Scientist: The target is a polyketide cyclase/dehydrase from Streptosporangiales.

Its sequence is: MGKTLMYEAAGVIAAPVERVERLVLTIRPGPVGKDNAWLLSPTGGTVEGGPGRFTLRAAGHVMTVEVTGRTFAAQGGWWYRGEYAVEPHPEGALLTHRVFNVASRGRWAVPAANRFFVGFGAKTRDGFAEGLQRIGRELGCPVRLL

The starting minibinder is: NNLSEEEKEEASKEIEKLLDESEKMIEEILKKSPEDRDMMLFFRAMAQYLRYQSEQALLGKSKFSIKHILAAAKFVLLVVKHLKKN

Predicted complex (target, then binder):
């Protein structure tokens, strides 16, 4: 397995869970955009492959993207794996973001490297908060960071 | 942190030296070791970030002390040297 949880955050989106699922979990070959891998819109790029396991190519970077059940995962080539999971919530939908260390080489260096990036946890939380705000604007609904 | 301005300048020069050495080794590894590509790109970005933060620290604009940045630069070189040997 080799998956170590580094960070977790959650937010509530005041919209039907099915709407959030369609926004977050839709992926197919083609350009990233409004209706394709929307979470990755700021990065941009082009999706290849599928079904279920895709490659995103953007600005010289390559990521593996997987959609399984209600989880959207993006994984880099060294240590980073980010997952977004969608679940029902009394107010609408619960979106959970988890970041894992999946390194096989240089695994020992990952905690130390991340320590030297000031506020790794805070920077990841800020990025998640911005993502929630983007979802709220797109769906026309309130969002709340937990 | 009670470093004089001269001591800060000396630390900044050492940071530059360490980062220059690291970046040279990173490029060598990128040429010869495809399996380390993404790790080396990460450390190259870290080196560029530390160079920027060193400059900001001399202007009093960094969240990091120059000593922290120096330690981080030494860490980058340590990792890169280890991977080059192995």
């Amino acid at each position: 397995m080799g998956k170590t949880l580094m960070y977790e955050a959650a937010g509530v989106i005041a919209a039907p869970v099915e709407r959030v699922e369609r926004l977050v979990l839709t992926i197919r070959p083609g350009p990233v955009g409004k209706d394709n891998a929307w979470l990755l819109s700021p990065t941009g790029g082009t999706v290849e492959g599928g079904p279920g396991r895709f490659t995103l190519r953007a600005a010289g970077h390559v990521m593996t993207v997987e959609v399984t059940g209600r989880t959207f995962a993006a994984q880099g080539g060294w240590w980073y794996r980010g997952e977004y999971a969608v679940e029902p919530h009394p107010e609408g939908a619960l979106l959970t973001h988890r970041v894992f260390n999946v390194a096989s080489r240089g695994r020992w260096a990952v905690p130390a490297a991340n320590r030297f990036f000031v506020g790794f946890g805070a920077k990841t939380r800020d990025g998640f908060a911005e993502g929630l705000q983007r979802i709220g604007r797109e769906l026309g609904c309130p969002v709340r960071l937990l | 942190n009670n470093l004089s301005e001269e001591e800060k300048e000396e630390a900044s020069k050492e940071i530059e030296k360490l980062l220059d050495e690291s970046e040279k080794m990173i490029e060598e590894i990128l040429k010869k070791s495809p399996e380390d590509r993404d790790m080396m790109l990460f450390f190259r970005a870290m080196a560029q970030y530390l160079r920027y933060q060193s400059e900001q620290a001399l202007l009093g604009k960094s969240k990091f002390s120059i000593k922290h940045i120096l330690a981080a630069a030494k860490f980058v070189l340590l990792v890169v040297k280890h991977l080059k040997k192995n």

Colleague: All structures and effects on binding here are computed, not measured, and reflect how a model judges the interface.

Scientist: What does Met46Tyr/Phe64Met do to the binder?

Colleague: It is predicted to weaken binding, so the parent sequence stays. Met46, in binder helix 2, lies against target Ala113, Phe116 and Phe117, whereas tyrosine only grazes Phe117. The loop replacement at 64 loses target Val118, and binder Tyr49 loses target Phe117. A rigid ring may fit poorly where flexible methionine can adapt, though either replacement could be responsible.

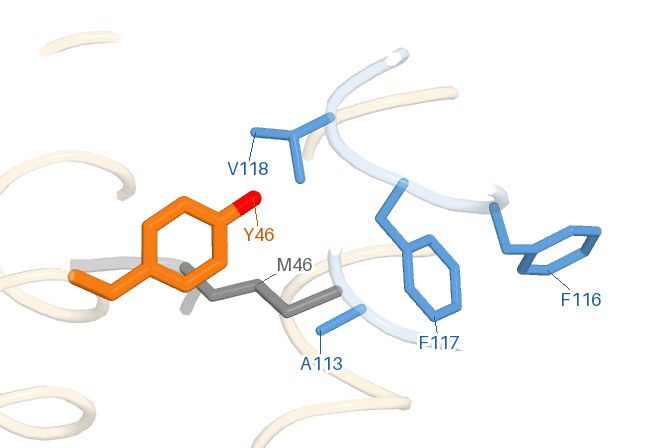
Met46Tyr is shown with the old side chain in gray, the new one in orange, and target Ala113, Phe116, Phe117 and Val118 in blue. Throughout, dashed lines are the polar contacts of just the one model drawn; the text goes by what most predictions agree on, which may be fewer bonds.

Scientist: How about Phe43Ala/Leu83Ile?

Colleague: That design scores below the parent sequence. Beforehand, Phe43 in binder helix 2 rests on target Trp78, and Leu83 in helix 3 brushes target Arg105. The variant cannot be placed reliably on the target, so its contacts are unknown. Losing the aromatic packing at 43 is a plausible cause.

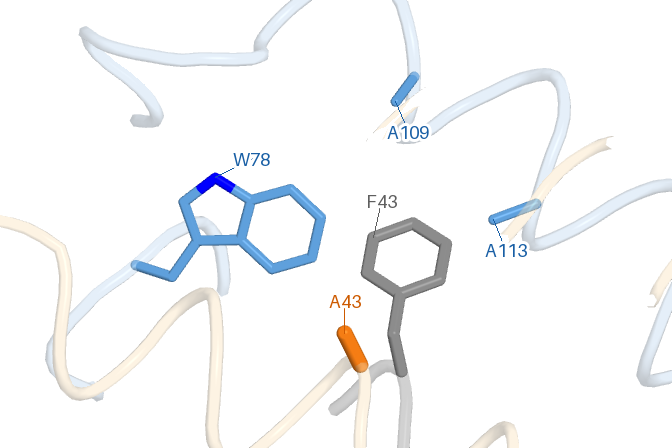
Phe43Ala appears with target Trp78, Ala109 and Ala113.

Scientist: What happens with Met46Gly/Leu83Val?

Colleague: Predicted affinity is higher, and both replacements enter the parent sequence. Glycine gives up methionine's packing, keeping only a faint contact with target Phe117, and valine loses the light touch on target Arg105. However, binder Phe43, Leu50 and Val76 all now meet target Phe117. Removing the side chain at 46 probably lets that ring settle between the binder's helices, although the two replacements are not separated.

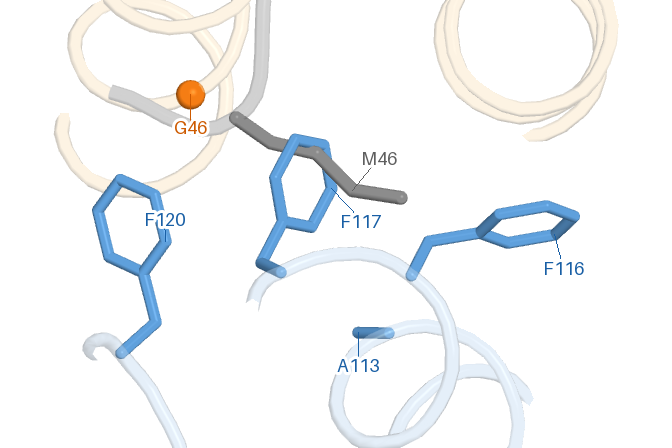
Met46Gly is drawn with target Ala113, Phe116, Phe117 and Phe120.

Scientist: And Ala72Gln/Phe75Met, both in helix 3?

Colleague: This scores far below the parent sequence. Glutamine meets target Phe116 as alanine does, but brings a larger, polar group to a hydrophobic spot. Binder Phe75 spans target Ala109, Ala112, Ala113 and Phe116, while methionine reaches only Ala112 and Phe116. Binder Leu50 shifts from target Phe117 to Phe116, and binder Phe43 also loses Phe117, suggesting that the wider fit is disturbed.

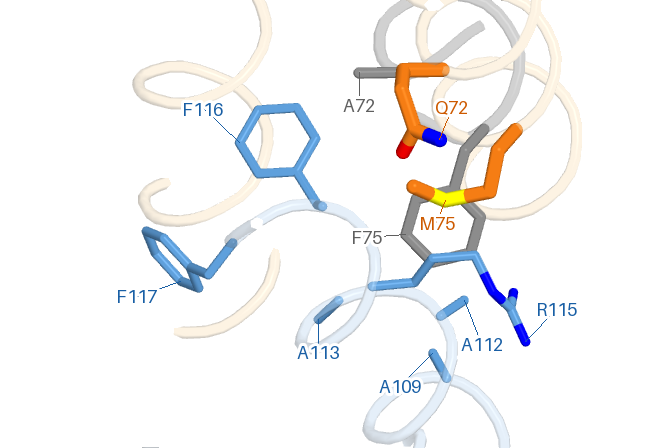
Ala72Gln/Phe75Met is shown with target Ala109, Ala112, Ala113, Arg115, Phe116 and Phe117.

Scientist: Where does Asp36Glu/Ala72Tyr land?

Colleague: Its predicted affinity is much lower. Glutamate in helix 2 preserves aspartate's salt bridge to target Arg105. Tyrosine keeps target Phe116 and adds Phe120, but binder Ala71 loses target Phe116. With the charge pair intact, crowding at 72 seems the likelier cause, despite the added contact.

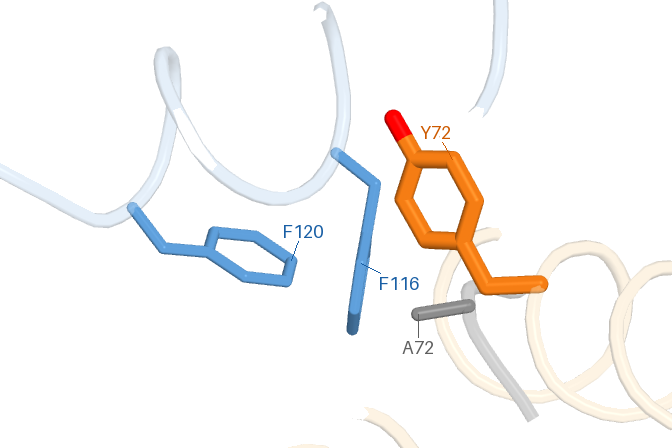
Ala72Tyr appears beside target Phe116 and Phe120.

Scientist: What about His68Phe/Ala72Gly?

Colleague: The pair is predicted to strengthen binding and is carried forward. Phenylalanine at 68, in helix 3, lies against target Phe116 as histidine does, while glycine only skims that ring. Binder Phe42 gains target Trp79 and loses Ala113. Extra room at 72 or a less polar ring at 68 could suit target Phe116, but neither can take the credit alone.

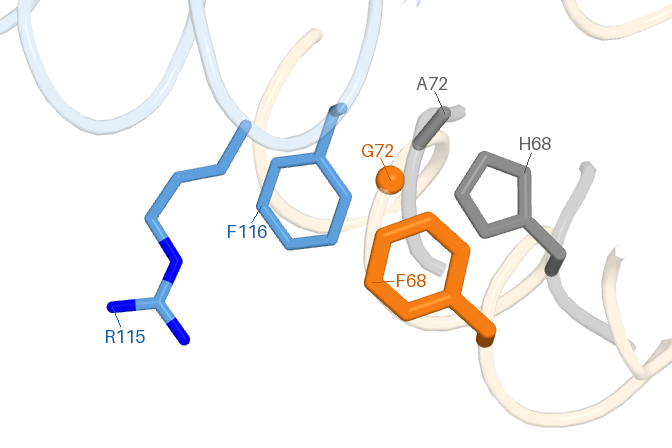
His68Phe/Ala72Gly is drawn with target Arg115 and Phe116.

Scientist: What does His82Trp do by itself?

Colleague: It scores above the parent sequence and is kept. Near the end of binder helix 3, histidine contacts only target Trp108, whereas tryptophan also covers Arg105 and Gly106. Binder Asn86 gains a backbone hydrogen bond to target Arg105 and binder Phe42 regains target Ala113, though binder Met39 loses target Gly106. The broad indole ring appears well suited to bridging the target's loop and helix.

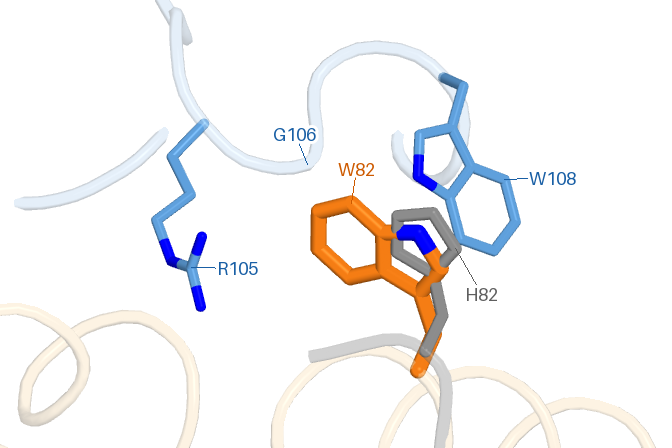
His82Trp is shown with target Arg105, Gly106 and Trp108.

Scientist: How does Arg37Pro/Phe75Ile compare?

Colleague: Predicted affinity is lower. Isoleucine keeps target Phe116 but leaves Ala109, Ala112 and Ala113, whose small side chains probably offer a flat bed for an aromatic ring. Proline drops arginine's slight contact with target Gly60 and might strain binder helix 2. The hydrogen bond from binder Asn86 also disappears.

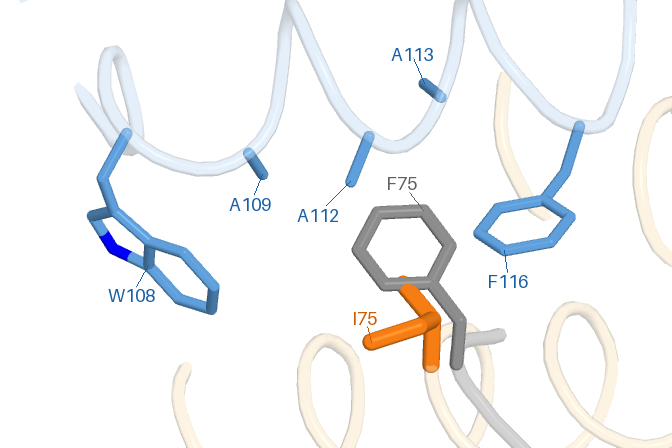
Phe75Ile appears with target Trp108, Ala109, Ala112, Ala113 and Phe116.

Scientist: What is the call on Phe42Glu/Gly72Ile?

Colleague: It is predicted to weaken binding greatly. Phe42, in binder helix 2, nestles among target Trp78, Trp79, Ala113 and Phe117. Glutamate keeps Trp78 and hydrogen-bonds to Trp79, which seems poor compensation for putting a charge in a hydrophobic patch. Isoleucine presses against target Phe116 and Phe117, while binder Ala71 and Phe75 lose Phe116, again suggesting that bulk at 72 displaces its neighbours.

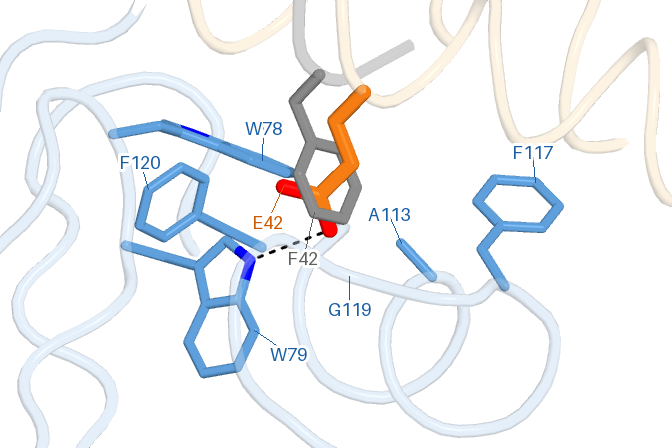
Phe42Glu is drawn with target Trp78, Trp79, Ala113, Phe117, Gly119 and Phe120.

Scientist: And Leu50Met/Trp82Ser?

Colleague: That design scores far below the parent sequence. Methionine in helix 2 retains leucine's contact with target Phe117. Serine, however, loses target Arg105 and Gly106 and hardly reaches Trp108, and binder Asn86 loses its hydrogen bond. Given the effect of His82Trp alone, the missing indole is the likely cause.

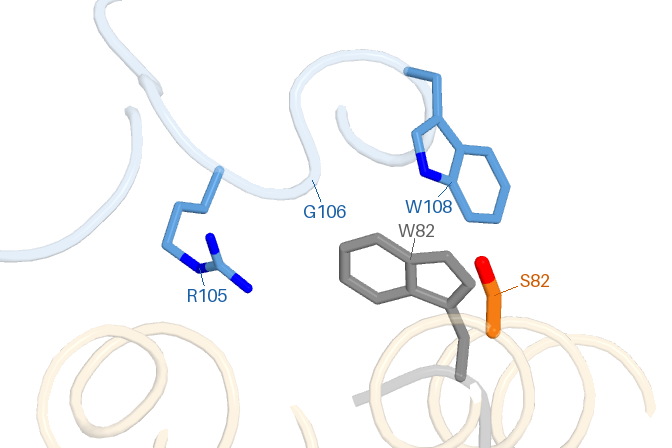
Trp82Ser appears beside target Arg105, Gly106 and Trp108.

Scientist: What comes of Asp38Pro/Tyr49Ile, in helix 2?

Colleague: Predicted affinity is about the same, so the parent sequence stays. Proline sits against target Gly77 just as aspartate does, and may be tolerated because it is near the start of the helix. Isoleucine loses tyrosine's contact with target Phe117, but binder Phe75 picks up that ring and binder Phe68 reaches target Phe120, perhaps offsetting the loss.

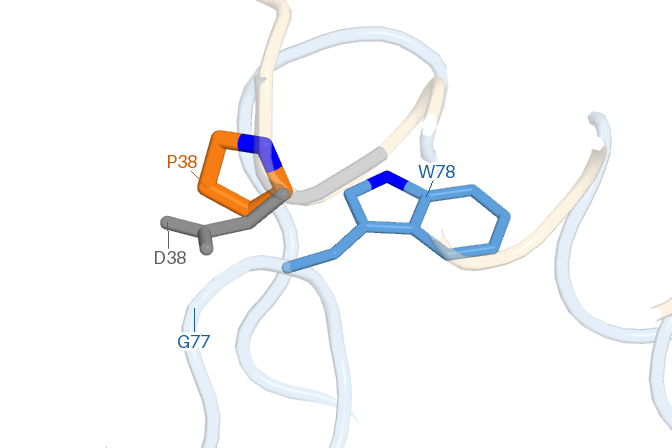
Asp38Pro is shown with target Gly77 and Trp78.

Scientist: How does Gly46Met/Val79Ile fare?

Colleague: It scores below the parent sequence. Isoleucine in helix 3 keeps valine's contacts with target Trp108 and Ala109. Methionine again touches target Ala113, Phe116 and Phe117, but binder Phe43, Leu50 and Val76 all lose Phe117. This reverses the earlier rearrangement and supports the idea that empty space at 46 is useful.

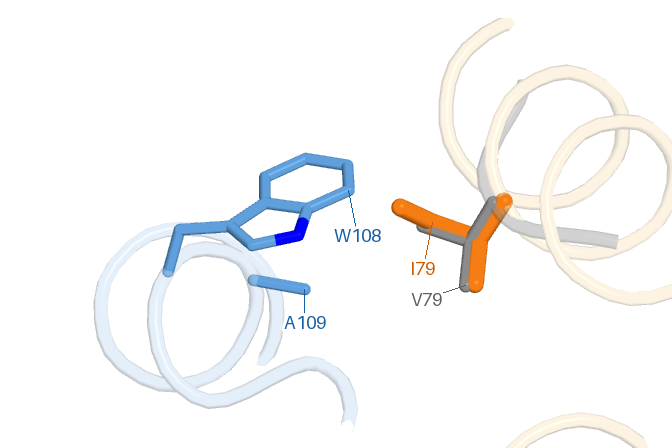
Val79Ile is drawn with target Trp108 and Ala109.

Scientist: What about Ala71Ser alone?

Colleague: Predicted binding is essentially unchanged, and the replacement is not kept. At this helix 3 position, both alanine and serine contact target Phe116. Serine is probably small enough to preserve the fit, with no evident benefit from its hydroxyl.

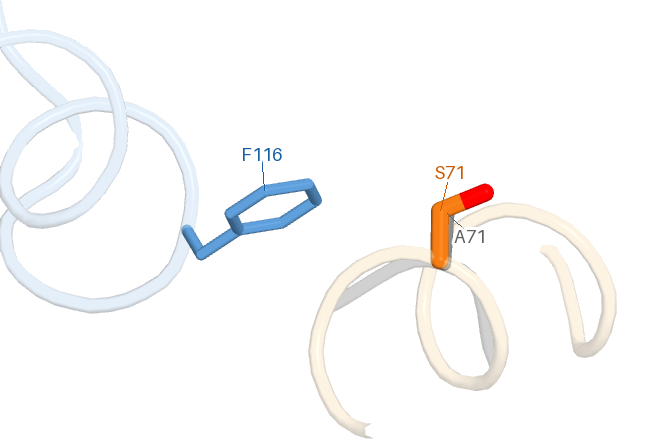
Ala71Ser appears beside target Phe116.

Scientist: And Asp38Ser/Phe68Asp?

Colleague: This scores about level with the parent sequence, which stays. Serine maintains the contact with target Gly77, so an acid at 38 seems unnecessary. Binder Phe68 leans on target Arg115 and Phe116, whereas aspartate only grazes Phe116. The contacts don't explain why that costs so little, but the result cautions against treating the ring at 68 as essential.

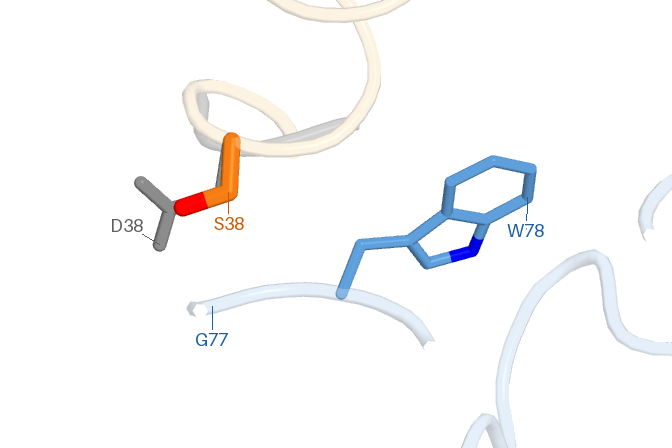
Asp38Ser is shown with target Gly77 and Trp78.

Scientist: What does Met39Leu/Phe68Glu give?

Colleague: Predicted affinity is lower. Leucine in helix 2 contacts target Trp78 as methionine does, while glutamate loses target Arg115 and only brushes Phe116. Binder Val79 also loses target Ala109. Since aspartate at 68 appears tolerated, charge alone is an unlikely explanation. Leucine's branching or glutamate's extra length could matter.

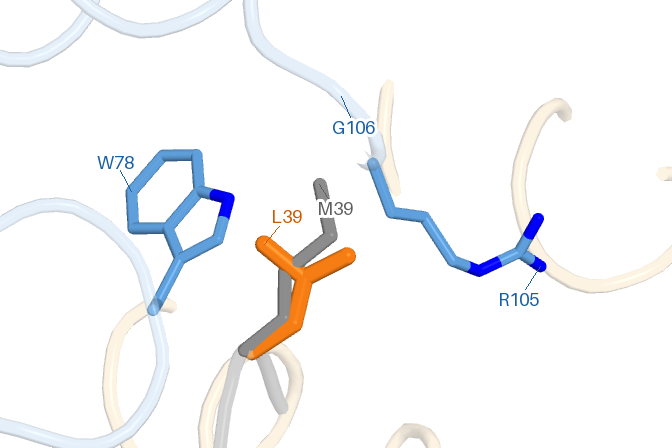
Met39Leu is drawn with target Trp78, Arg105 and Gly106.

Scientist: How about Phe64Leu/Phe75Ser?

Colleague: It is predicted to weaken binding. Binder position 64 now has no stable target contact with either side chain. Serine at 75 retains target Phe116 but leaves Ala109, Ala112 and Ala113, so the lost cover over those alanines is the more plausible cause.

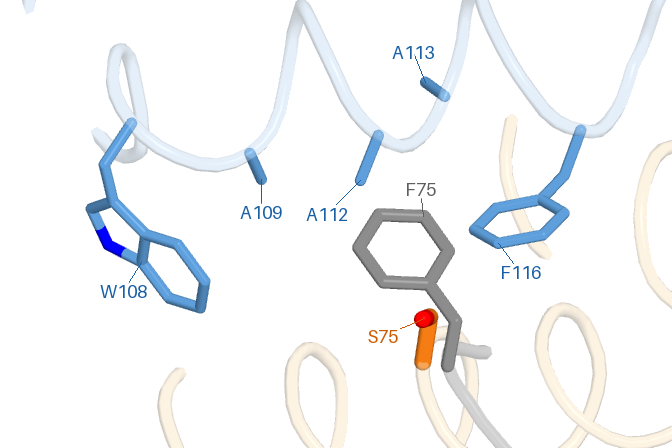
Phe75Ser appears with target Trp108, Ala109, Ala112, Ala113 and Phe116.

Scientist: Where does Phe43Tyr/Phe64Ala stand?

Colleague: It scores below the parent sequence. Tyrosine keeps phenylalanine's contacts with target Trp78 and Phe117, and binder position 64 remains disengaged, so the contacts offer no explanation. Burying the added hydroxyl may be costly, or alanine may alter the binder's loop.

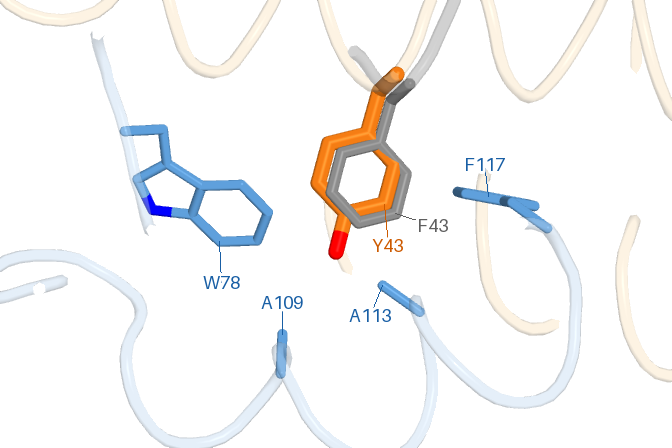
Phe43Tyr is shown with target Trp78, Ala109, Ala113 and Phe117.

Scientist: What happens with Gly46Phe/Val79Tyr?

Colleague: Predicted affinity is much lower. Phenylalanine meets target Ala113 and Phe116, but binder Phe43 and Leu50 lose target Phe117, and binder Ala71 loses target Phe116. Tyrosine keeps valine's partners, target Trp108 and Ala109, and adds Gly106. Either large ring may prop the surfaces apart while making contacts of its own.

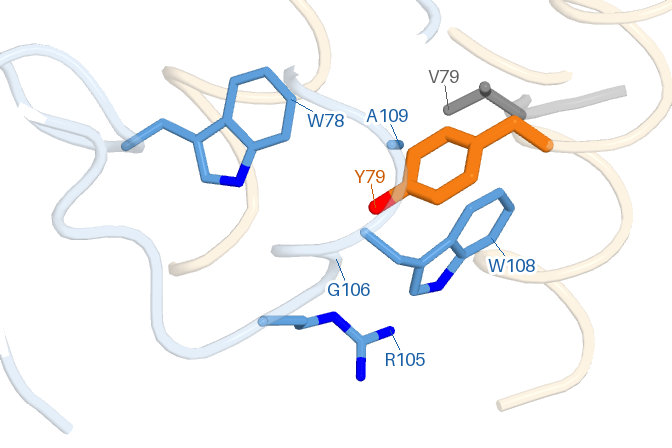
Val79Tyr is drawn with target Trp78, Arg105, Gly106, Trp108 and Ala109.

Scientist: Which design is best overall?

Colleague: The one carrying Met46Gly/His68Phe/Ala72Gly/His82Trp/Leu83Val. It scores far above the starting binder, and its interface is predicted with confidence.

Its sequence is: NNLSEEEKEEASKEIEKLLDESEKMIEEILKKSPEDRDMMLFFRAGAQYLRYQSEQALLGKSKFSIKFILAGAKFVLLVVKWVKKN

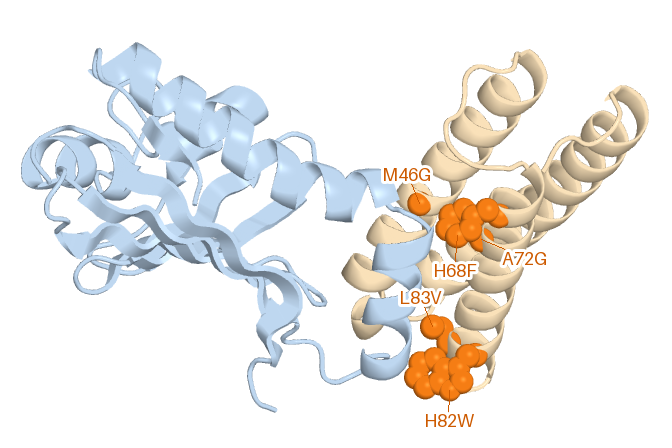
The whole final complex is shown with the target in pale blue, the binder in pale orange and the side chains that differ from the start as orange spheres.

Scientist: So what does this target want from a binder?

Colleague: The predictions favor a hydrophobic face on helices 2 and 3 that combines aromatic rings with room for the target's own. Binder Phe42 and Phe43 engage target Trp78 and Phe117, binder Phe75 covers the target's alanine patch, and binder Trp82 spans target Arg105, Gly106 and Trp108. Tryptophan at 82 has the clearest support, since the evidence for the others comes from paired replacements.

Glycine is favored at binder positions 46 and 72, apparently making space for target Phe117 and Phe116. Around them, binder Met39, Leu50, Val76 and Val79 supply nonpolar contacts, and binder Asp36 forms a salt bridge with target Arg105. Binder positions 38, 49 and 71 tolerate the replacements tried, while 68 gives mixed results.

The predictions argue against bulk at 46 or 72, against trading away phenylalanine at 42, 43 or 75, and against a small polar residue at 82. Here, a side chain's new contacts seem to count for little if it pushes its neighbours off the target.